Engineer: The target is a putative nucleic acid-binding protein from Halobacteria, containing a PIN domain.

Target sequence: MTDSTVDFHPLFVDTGPLYARFDSADRHHDRTVSVLSRIREGSLRYRPLYTSRYVLGELTRLLLYNIGHTAASTALSTIRNSDLFVVLSDEQRSFQAACETFARYDDQAISLVDHLSAALAETHDIDHVFSFDCDFDTLGYVRVPDAHS

Starting nanobody, numbered sequentially along the chain: QVQLQESGGGLVQAGGSLRLSCAASGRTFGFRVMGWYRQAPGKEREFVATIKLFGTTNYADSVKGRFTISRDNAKNTVYLQMNSLKPEDTAVYYCAAAKRVSSLEVGRNPEAMDYWGQGTQVTVSS

Folding the sequences together gives this model.
């Protein structure tokens, strides 16, 4: 139930937390499960959860090579069938803008996928990102779970 | 130290056009929001237009359809193309930038901006 005195924020979910969710040996696994549980129960006010086709491509590649095909297939199916997640499609304008920022900021170790994620998030008015690295701080987003959101 | 430098202001007749530029220095990564505000004599500074890092724009109603904001991230520069200028557009135009956008504001509130330029005069004569 949504309380009109406390706003829900949309949240973009990066590859890192998704990987950690599906690899129980990942150092961020327990923290990721805790954050997602709090989101589902409503104590952490994020709805809806977004990710992208590019993130799914990156996620499944990592799971395939680090764990195996069954893990990668299970993660893909789980996310695509979840009513918690909305998987965003690529948009030509967002892709072009991301390529430009990737080329411009050649002194940053920020992947093209992260630039694409940031461009898609901006287009969809998403200002908060679930991620364990500081790339999205550099891109000007509010990173979760670094502080109370 | 971050610095914003405006250029392109001047005197133009009503119906004419001007293009303002604002170059940012002192930061290797672009700002989440850049924009333009203006202040006419005896009035408060007012919102004109903003553009986010990936191209999302927002305009004051008084300039929609006549002004176009754009940004060149390679040059860390924002532009304001002003067409169909009117005498009421006469003001000092200030460039502004912010590292983040508050979830409650979409760049309209000047208090949300972290950095300001010195301003450039635009005068539209009839």
């Amino acid at each position: 139930m949504t309380d009109s005195t406390v706003d829900f924020h949309p949240l973009f979910v990066d590859t890192g937390p998704l990987y950690a969710r599906f690899d129980s040996a990942d150092r961020h696994h327990d923290r990721t499960v805790s954050v997602l549980s709090r989101i589902r129960e409503g104590s952490l006010r994020y709805r809806p959860l977004y990710t992208s086709r590019y993130v799914l491509g990156e996620l499944t590649r990592l799971l395939l090579y680090n764990i195996g095909h069954t893990a990668a297939s299970t993660a893909l199916s789980t996310i695509r069938n979840s009513d918690l997640f909305v998987v965003l499609s690529d948009e030509q304008r967002s892709f072009q803008a991301a390529c430009e920022t990737f080329a411009r900021y050649d002194d940053q170790a920020i992947s093209l996928v992260d630039h694409l994620s940031a461009a898609l998030a901006e287009t969809h008015d998403i200002d908060h990102v679930f991620s364990f690295d500081c790339d999205f701080d550099t891109l000007g987003y509010v990173r979760v779970p670094d502080a109370h959101s | 130290q971050v610095q914003l430098q405006e250029s392109g202001g001047g005197l133009v007749q009503a119906g004419g056009s001007l293009r303002l530029s604002c170059a940012a220095s002192g930061r290797t990564f672009g700002f989440r929001v850049m924009g333009w505000y203006r202040q006419a004599p005896g009035k408060e500074r007012e919102f004109v237009a903003t553009i986010k890092l990936f191209g999302t724009t927002n305009y004051a109603d008084s300039v929609k359809g006549r002004f176009t904001i754009s940004r060149d991230n390679a040059k860390n520069t924002v532009y304001l193309q002003m067409n169909s200028l009117k005498p009421e557009d006469t003001a000092v135009y200030y460039c502004a930038a912010a590292k983040r956008v508050s979830s409650l504001e979409v760049g309209r509130n000047p208090e949300a901006m972290d950095y300001w330029g010195q301003g450039t005069q635009v005068t539209v004569s009839s």

Analyst: Every structure and binding effect we discuss is computed, not measured.

Engineer: The first step pairs L53N in the binder's CDR2 with K99Y in CDR3. Is this variant going to bind the target worse?

Analyst: Yes, it is predicted to bind worse, so the start remains the current lead. Binder Leu53 rests against target Thr101 and makes a backbone hydrogen bond to target Glu122, while binder Lys99 only grazes target Gly140. The variant has no reliable pose. Losing a nonpolar contact may matter, but neither substitution is isolated.

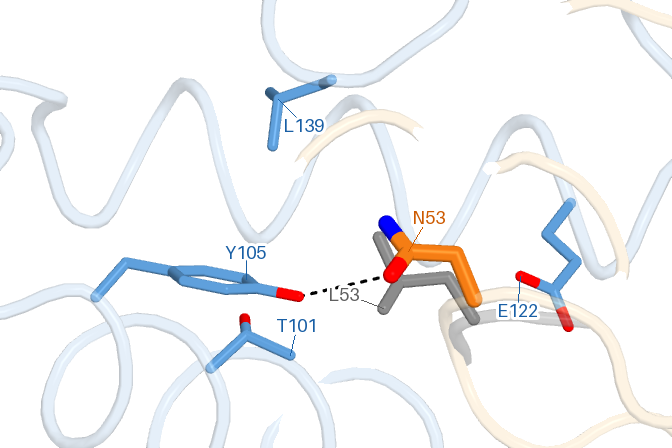
L53N beside target Thr101, Tyr105 and Glu122, with the old side chain gray, the new one orange and target residues blue. Each close-up shows one of several predicted models, with close polar atoms joined by dashes; the text counts only contacts that most of the models share.

Engineer: Is binding gained or reduced with S103T in CDR3?

Analyst: Neither; predicted binding is about the same, and serine stays. Neither side chain holds a steady contact with the target. Binder Arg100 gains a hydrogen bond to the backbone of target Asp137, without evident benefit.

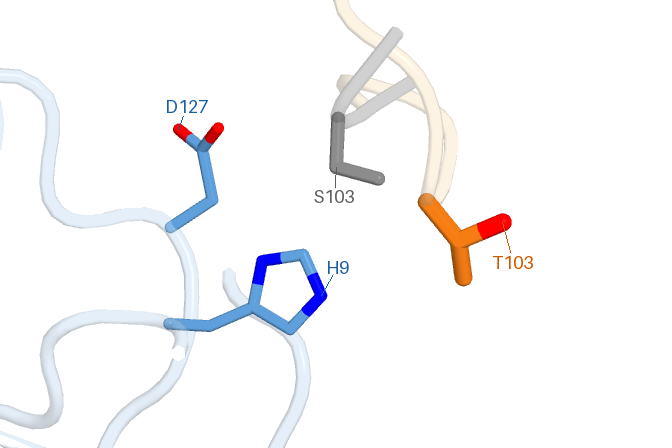
S103T with target His9 and Asp127.

Engineer: Do T28P and F29P in CDR1, with R100A in CDR3, make this a weaker binder?

Analyst: Yes, weaker in the prediction, so they are dropped. Binder Thr28 skims a target loop, Phe29 lies against target Tyr105, Thr138 and Leu139, and binder Arg100 meets target Gly140 and hydrogen-bonds to the Tyr141 backbone. The variant cannot be placed with confidence, so the damage cannot be assigned to one substitution.

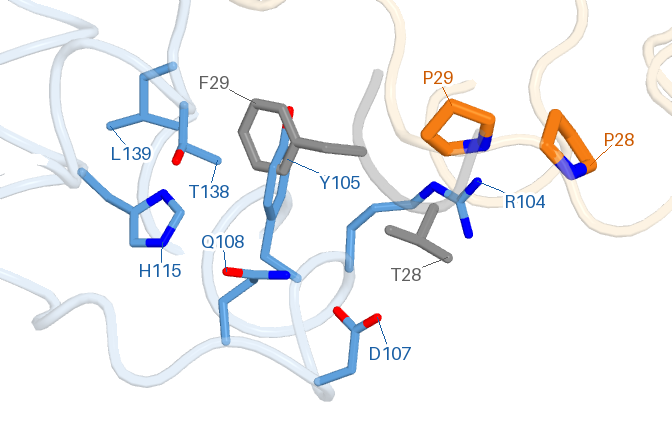
F29P and T28P near target Tyr105, Gln108, Thr138 and Leu139.

Engineer: Is the F54V variant, changed in CDR2, going to bind worse?

Analyst: Yes, modelled binding is worse. Binder Phe54 sits among the target's helical residues Ala97, Thr101, Ala118, Ala119 and Glu122. Valine gives no dependable pose. It is still hydrophobic, but probably too short to fill the space that the small alanines leave for a ring.

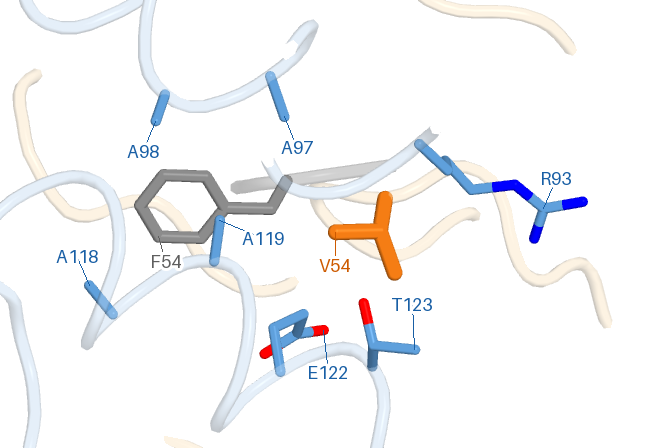
F54V among target Ala97, Ala118, Ala119 and Glu122.

Engineer: And is binding gained or reduced with F54N?

Analyst: Reduced, by prediction, so the binder keeps Phe54. Again no convincing complex emerges. Asparagine lacks the ring's bulk and would bring a polar amide into a largely nonpolar patch, where giving up its water is likely costly.

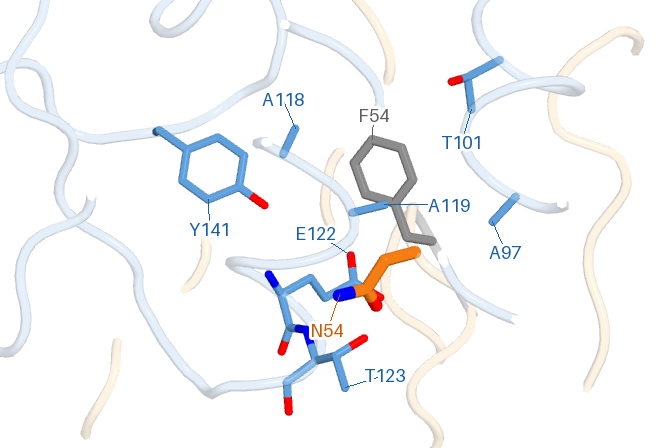
F54N laid onto the earlier design's pose, with target Ala97, Thr101, Ala118 and Ala119.

Engineer: Does K99D weaken the binder?

Analyst: No, computed binding is essentially unchanged, and lysine stays. Both side chains merely brush target Gly140. Tolerance of a charge reversal suggests that this position contributes little to the interface.

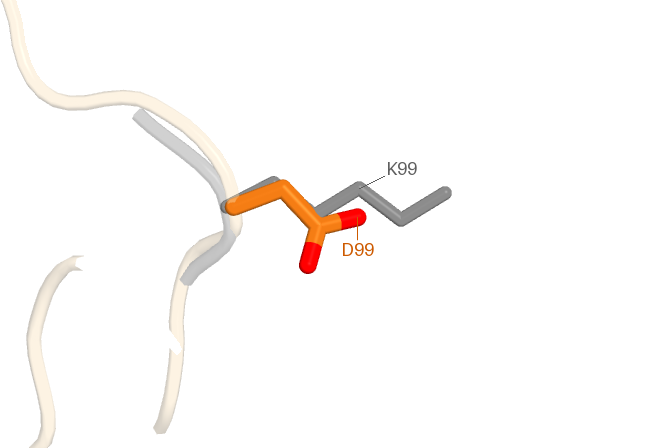
K99D, with no target residue close enough to be drawn.

Engineer: Is a variant with F29P and G30S going to bind the target worse?

Analyst: Yes, it is expected to, and the current lead stands. Binder Phe29 and Gly30 both engage target Tyr105, one by packing and the other through a backbone hydrogen bond. The variant's placement is uncertain. Proline removes the aromatic ring and serine restricts the backbone shapes open to glycine, so either could contribute.

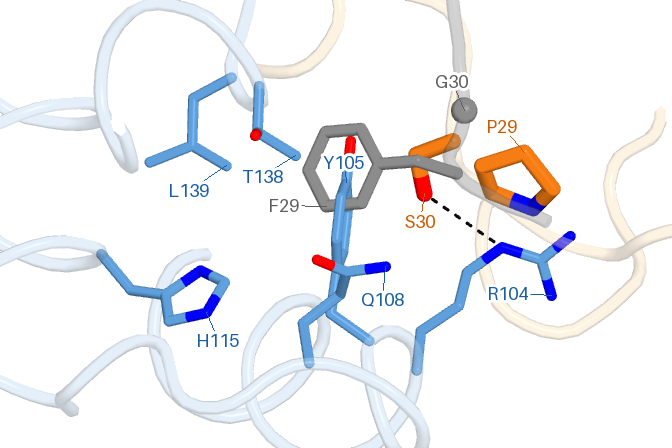
F29P and G30S near target Tyr105, Thr138 and Leu139.

Engineer: Is binding gained or reduced with R32P in CDR1 and T56V in CDR2?

Analyst: Gained, by a large predicted margin, and this becomes the current lead. Binder Arg32 forms a salt bridge with target Asp127 and leans on Tyr141, whereas proline only skims target Leu139 and Gly140. Binder Val56 gives up threonine's side-chain hydrogen bond to target Glu122 but keeps the packing and backbone bond.

Elsewhere, binder Val101 now packs against target Gly140 and Tyr141, and binder Ser103 makes a backbone hydrogen bond to target Asp127. Binder Leu53 and Arg100 lose their packing. Removing the long arginine may let CDR3 settle against the target, though the two substitutions are not separated.

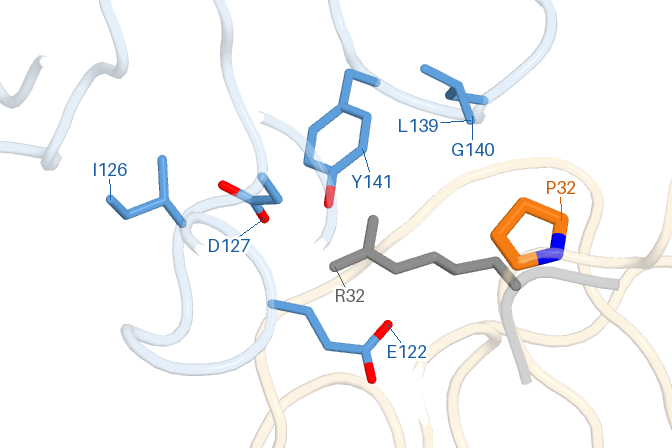
R32P with target Asp127, Leu139, Gly140 and Tyr141.

Engineer: Do F29H and F54R make that lead a weaker binder?

Analyst: Yes, far weaker as modelled, and both are discarded. In the current lead, binder Phe29 also reaches target Gln108 and Ile110, and binder Phe54 also reaches target Ala98. The variant has no trustworthy pose. Both hydrophobic contacts receive more polar side chains, and burying arginine's charge among alanines would plausibly be expensive.

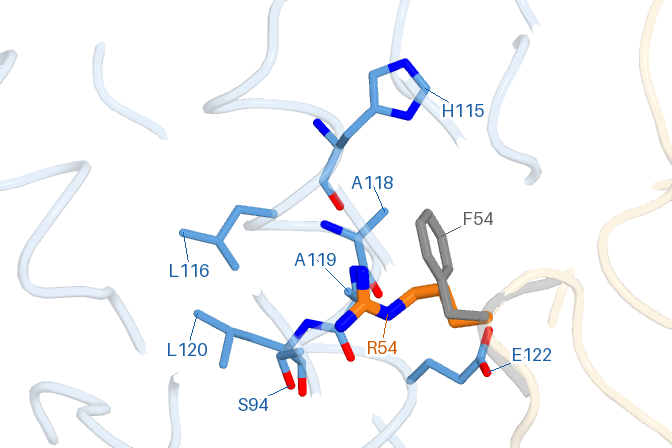
F54R laid onto the earlier design's pose, near target His115, Ala118, Ala119 and Glu122.

Engineer: Is the variant with F29L, K99N and L104N going to bind worse?

Analyst: No, about equally in the prediction, and the lead is unchanged. Binder Leu29 keeps target Tyr105 and Thr138 from phenylalanine's wider footprint, and binder Asn99 still just grazes target Gly140. In CDR3, Asn104 preserves leucine's packing and backbone hydrogen bond with target Asp125, suggesting that this contact does not need a hydrophobic side chain.

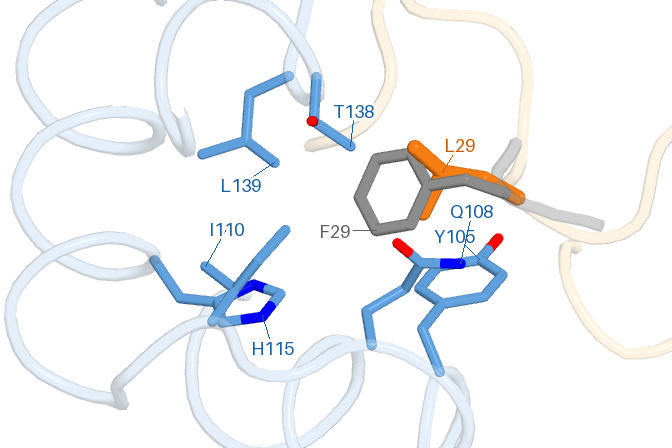
F29L beside target Tyr105, Ile110, Thr138 and Leu139.

Engineer: Is binding gained or reduced with L53N, S102Y and S103H?

Analyst: Predicted binding is greatly reduced, so none is kept. Binder Asn53 retains the backbone bond to target Glu122 and adds a hydrogen bond to target Tyr105. Binder Tyr102, like serine, hardly meets the target. Binder His103 trades serine's backbone bond to target Asp127 for hydrogen bonds to Asp125 and packing against both aspartates, while binder Leu104 loses its packing on Asp125. These contacts do not readily explain so large a drop.

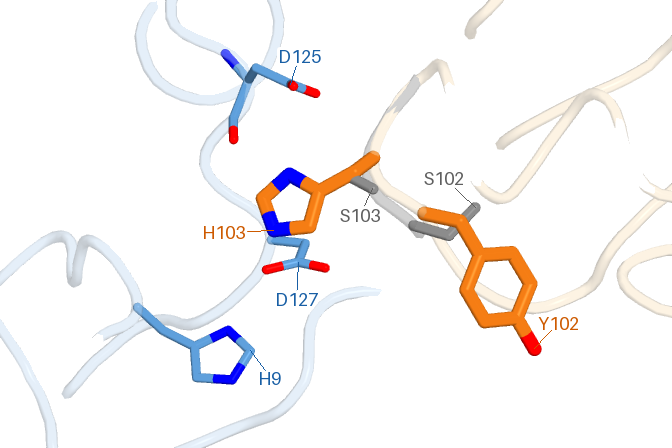
S103H and S102Y with target His9, Asp125 and Asp127.

Engineer: Do P32D, L53H and S102K make this a weaker binder?

Analyst: Yes, it is computed to be much weaker, and the lead holds. Binder Pro32 and Ser102 have only glancing contacts, and Leu53 makes its backbone bond to target Glu122. No reliable pose shows what replaces them. An aspartate near target Asp127 might be repelled, or histidine might suit binder position 53 poorly.

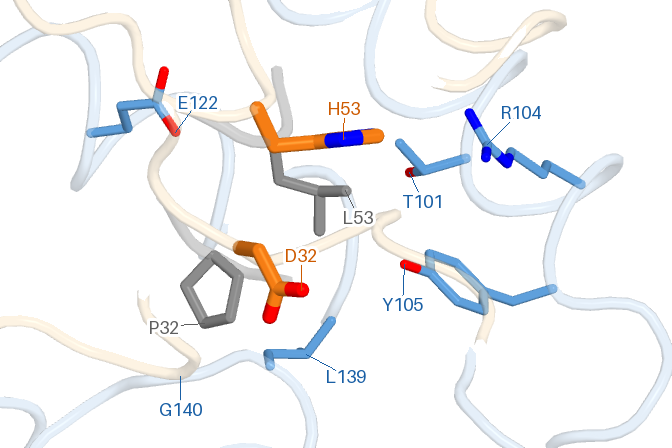
L53H and P32D with target Thr101, Glu122, Leu139 and Gly140.

Engineer: Is the variant with T28A and R100Q going to bind the target worse?

Analyst: No, it is predicted to bind about equally, and neither is carried forward. Binder Thr28 brushes target Tyr105, Asp107 and Gln108, while alanine brushes only Tyr105. Binder Gln100, like arginine, just reaches target Gly140 and Val142. Both positions appear peripheral in this lead.

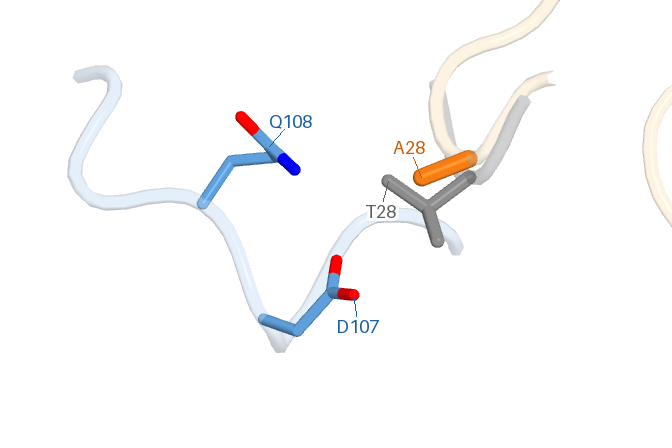
T28A near target Asp107 and Gln108.

Engineer: Is binding gained or reduced with F54Y, V101A and S102I?

Analyst: Gained, according to the prediction, making this the current lead. Binder Tyr54 keeps the ring's contacts and adds packing and a hydrogen bond with target His115. Binder Ala101 loses valine's packing on target Gly140, but retains the backbone-to-backbone bond to it and still rests on target Asp127 and Tyr141. Binder Ile102 stays marginal, and binder Gly55 and Val56 lose their backbone bonds to target Glu122. A hydroxyl finding a partner beside a nonpolar pocket is a plausible explanation, but this step does not isolate it.

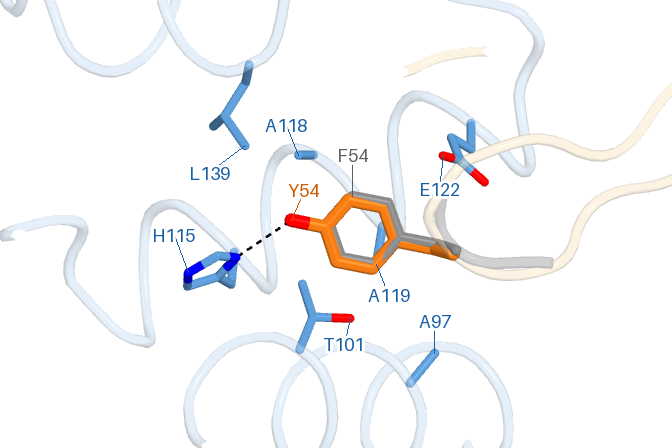
F54Y among target Ala97, Thr101, His115, Ala119 and Glu122.

Engineer: Do T28S and F29P weaken this binder?

Analyst: No, expected binding is about the same, and the lead stays. Binder Ser28 turns a glancing contact into a hydrogen bond with target Asp107. Binder Pro29 keeps target Tyr105, Gln108 and Thr138 but loses Ile110 and Leu139, while binder Arg27 gains a bond to the target's Thr138 backbone. The earlier losses involving F29P may therefore reflect its companion substitutions or the different background.

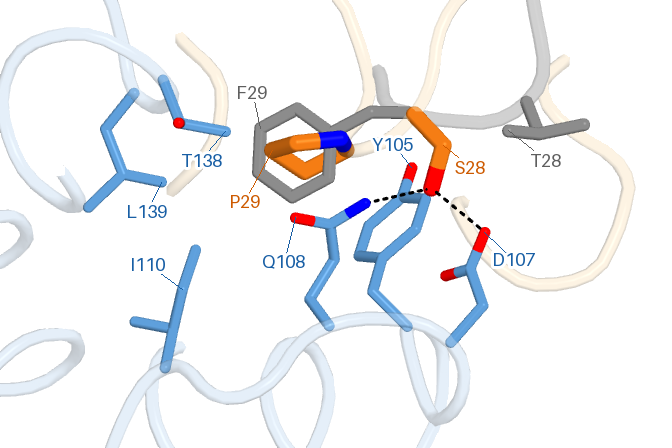
F29P and T28S with target Tyr105, Asp107, Gln108 and Thr138.

Engineer: On this lead, is the S103T variant going to bind worse?

Analyst: No, it is predicted to bind better, and it becomes the current lead. Binder Ser103 makes a backbone hydrogen bond to target Asp127, whereas threonine packs against target Asp125. The same substitution is neutral in the starting design, where this position has no steady contact. The extra methyl group probably helps only once CDR3 lies against the target.

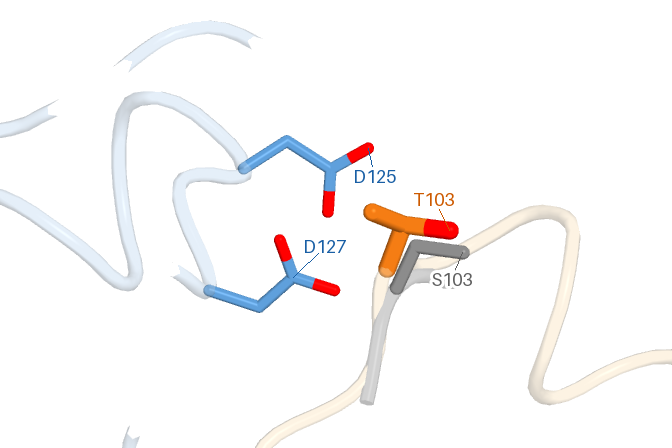
S103T beside target Asp125 and Asp127.

Engineer: Is binding gained or reduced with Y54F, V56I and A101D?

Analyst: Sharply reduced in the prediction, so all are dropped. The variant has no credible pose. Phenylalanine cannot make binder Tyr54's hydrogen bond to target His115, though it serves in earlier leads, and isoleucine adds bulk where binder Val56 meets target Glu122. Replacing binder Ala101 with aspartate would put a negative charge against target Asp127, a likely but unproven cause.

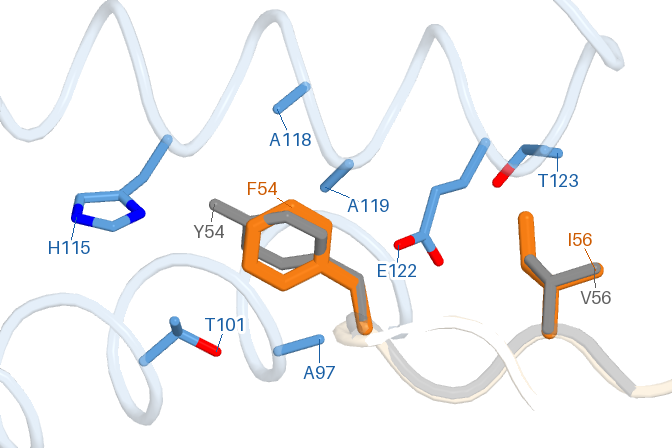
Y54F and V56I laid onto the earlier design's pose, with target Thr101, His115 and Glu122.

Engineer: Which design ranks best overall?

Analyst: The one carrying R32P, F54Y, T56V, V101A, S102I and S103T. It is predicted to bind far better than the start, with a confidently modelled interface.

Its sequence: QVQLQESGGGLVQAGGSLRLSCAASGRTFGFPVMGWYRQAPGKEREFVATIKLYGVTNYADSVKGRFTISRDNAKNTVYLQMNSLKPEDTAVYYCAAAKRAITLEVGRNPEAMDYWGQGTQVTVSS

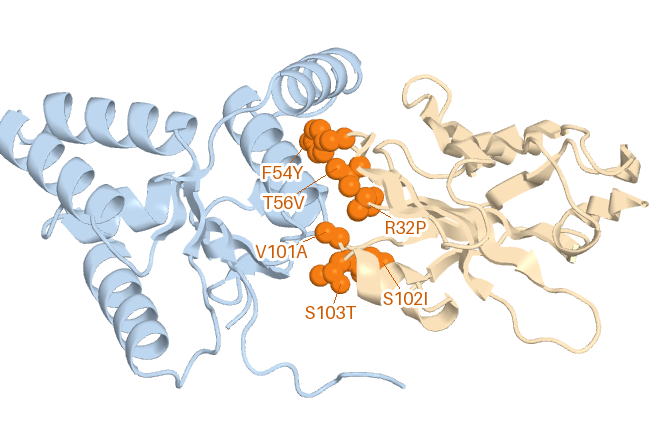
The whole final complex, with the target pale blue, the binder pale orange and side chains that differ from the start as orange spheres.

Engineer: What does this target want from a binder?

Analyst: The predictions favor an aromatic ring at binder position 54, filling the alanine-rich patch on the target's helices, with tyrosine also reaching target His115. Around it, binder Lys52, Leu53 and Val56 hold target Glu122, and Lys52 forms a salt bridge with target Asp125. Leucine is the safer choice at 53, since every variant replacing it fares worse, though always alongside other substitutions.

In CDR1, they favor a nonpolar residue at 29 against target Tyr105 and Thr138, with binder Gly30 supplying a backbone bond. Phenylalanine covers the most ground, but leucine or proline can serve in some backgrounds. Binder Pro32, paired with Val56, is preferred to the starting arginine and threonine despite the lost salt bridge.

In CDR3, they favor a small nonpolar residue at 101 against target Asp127 and Tyr141, threonine at 103 against target Asp125, and a backbone bond from 104 to that same aspartate. Binder positions 28, 99 and 100 look more permissive.

They argue against small or charged side chains at 54 and, less certainly because the substitutions come in groups, against aspartate at 32 or 101 and bulky rings at 102 and 103 together.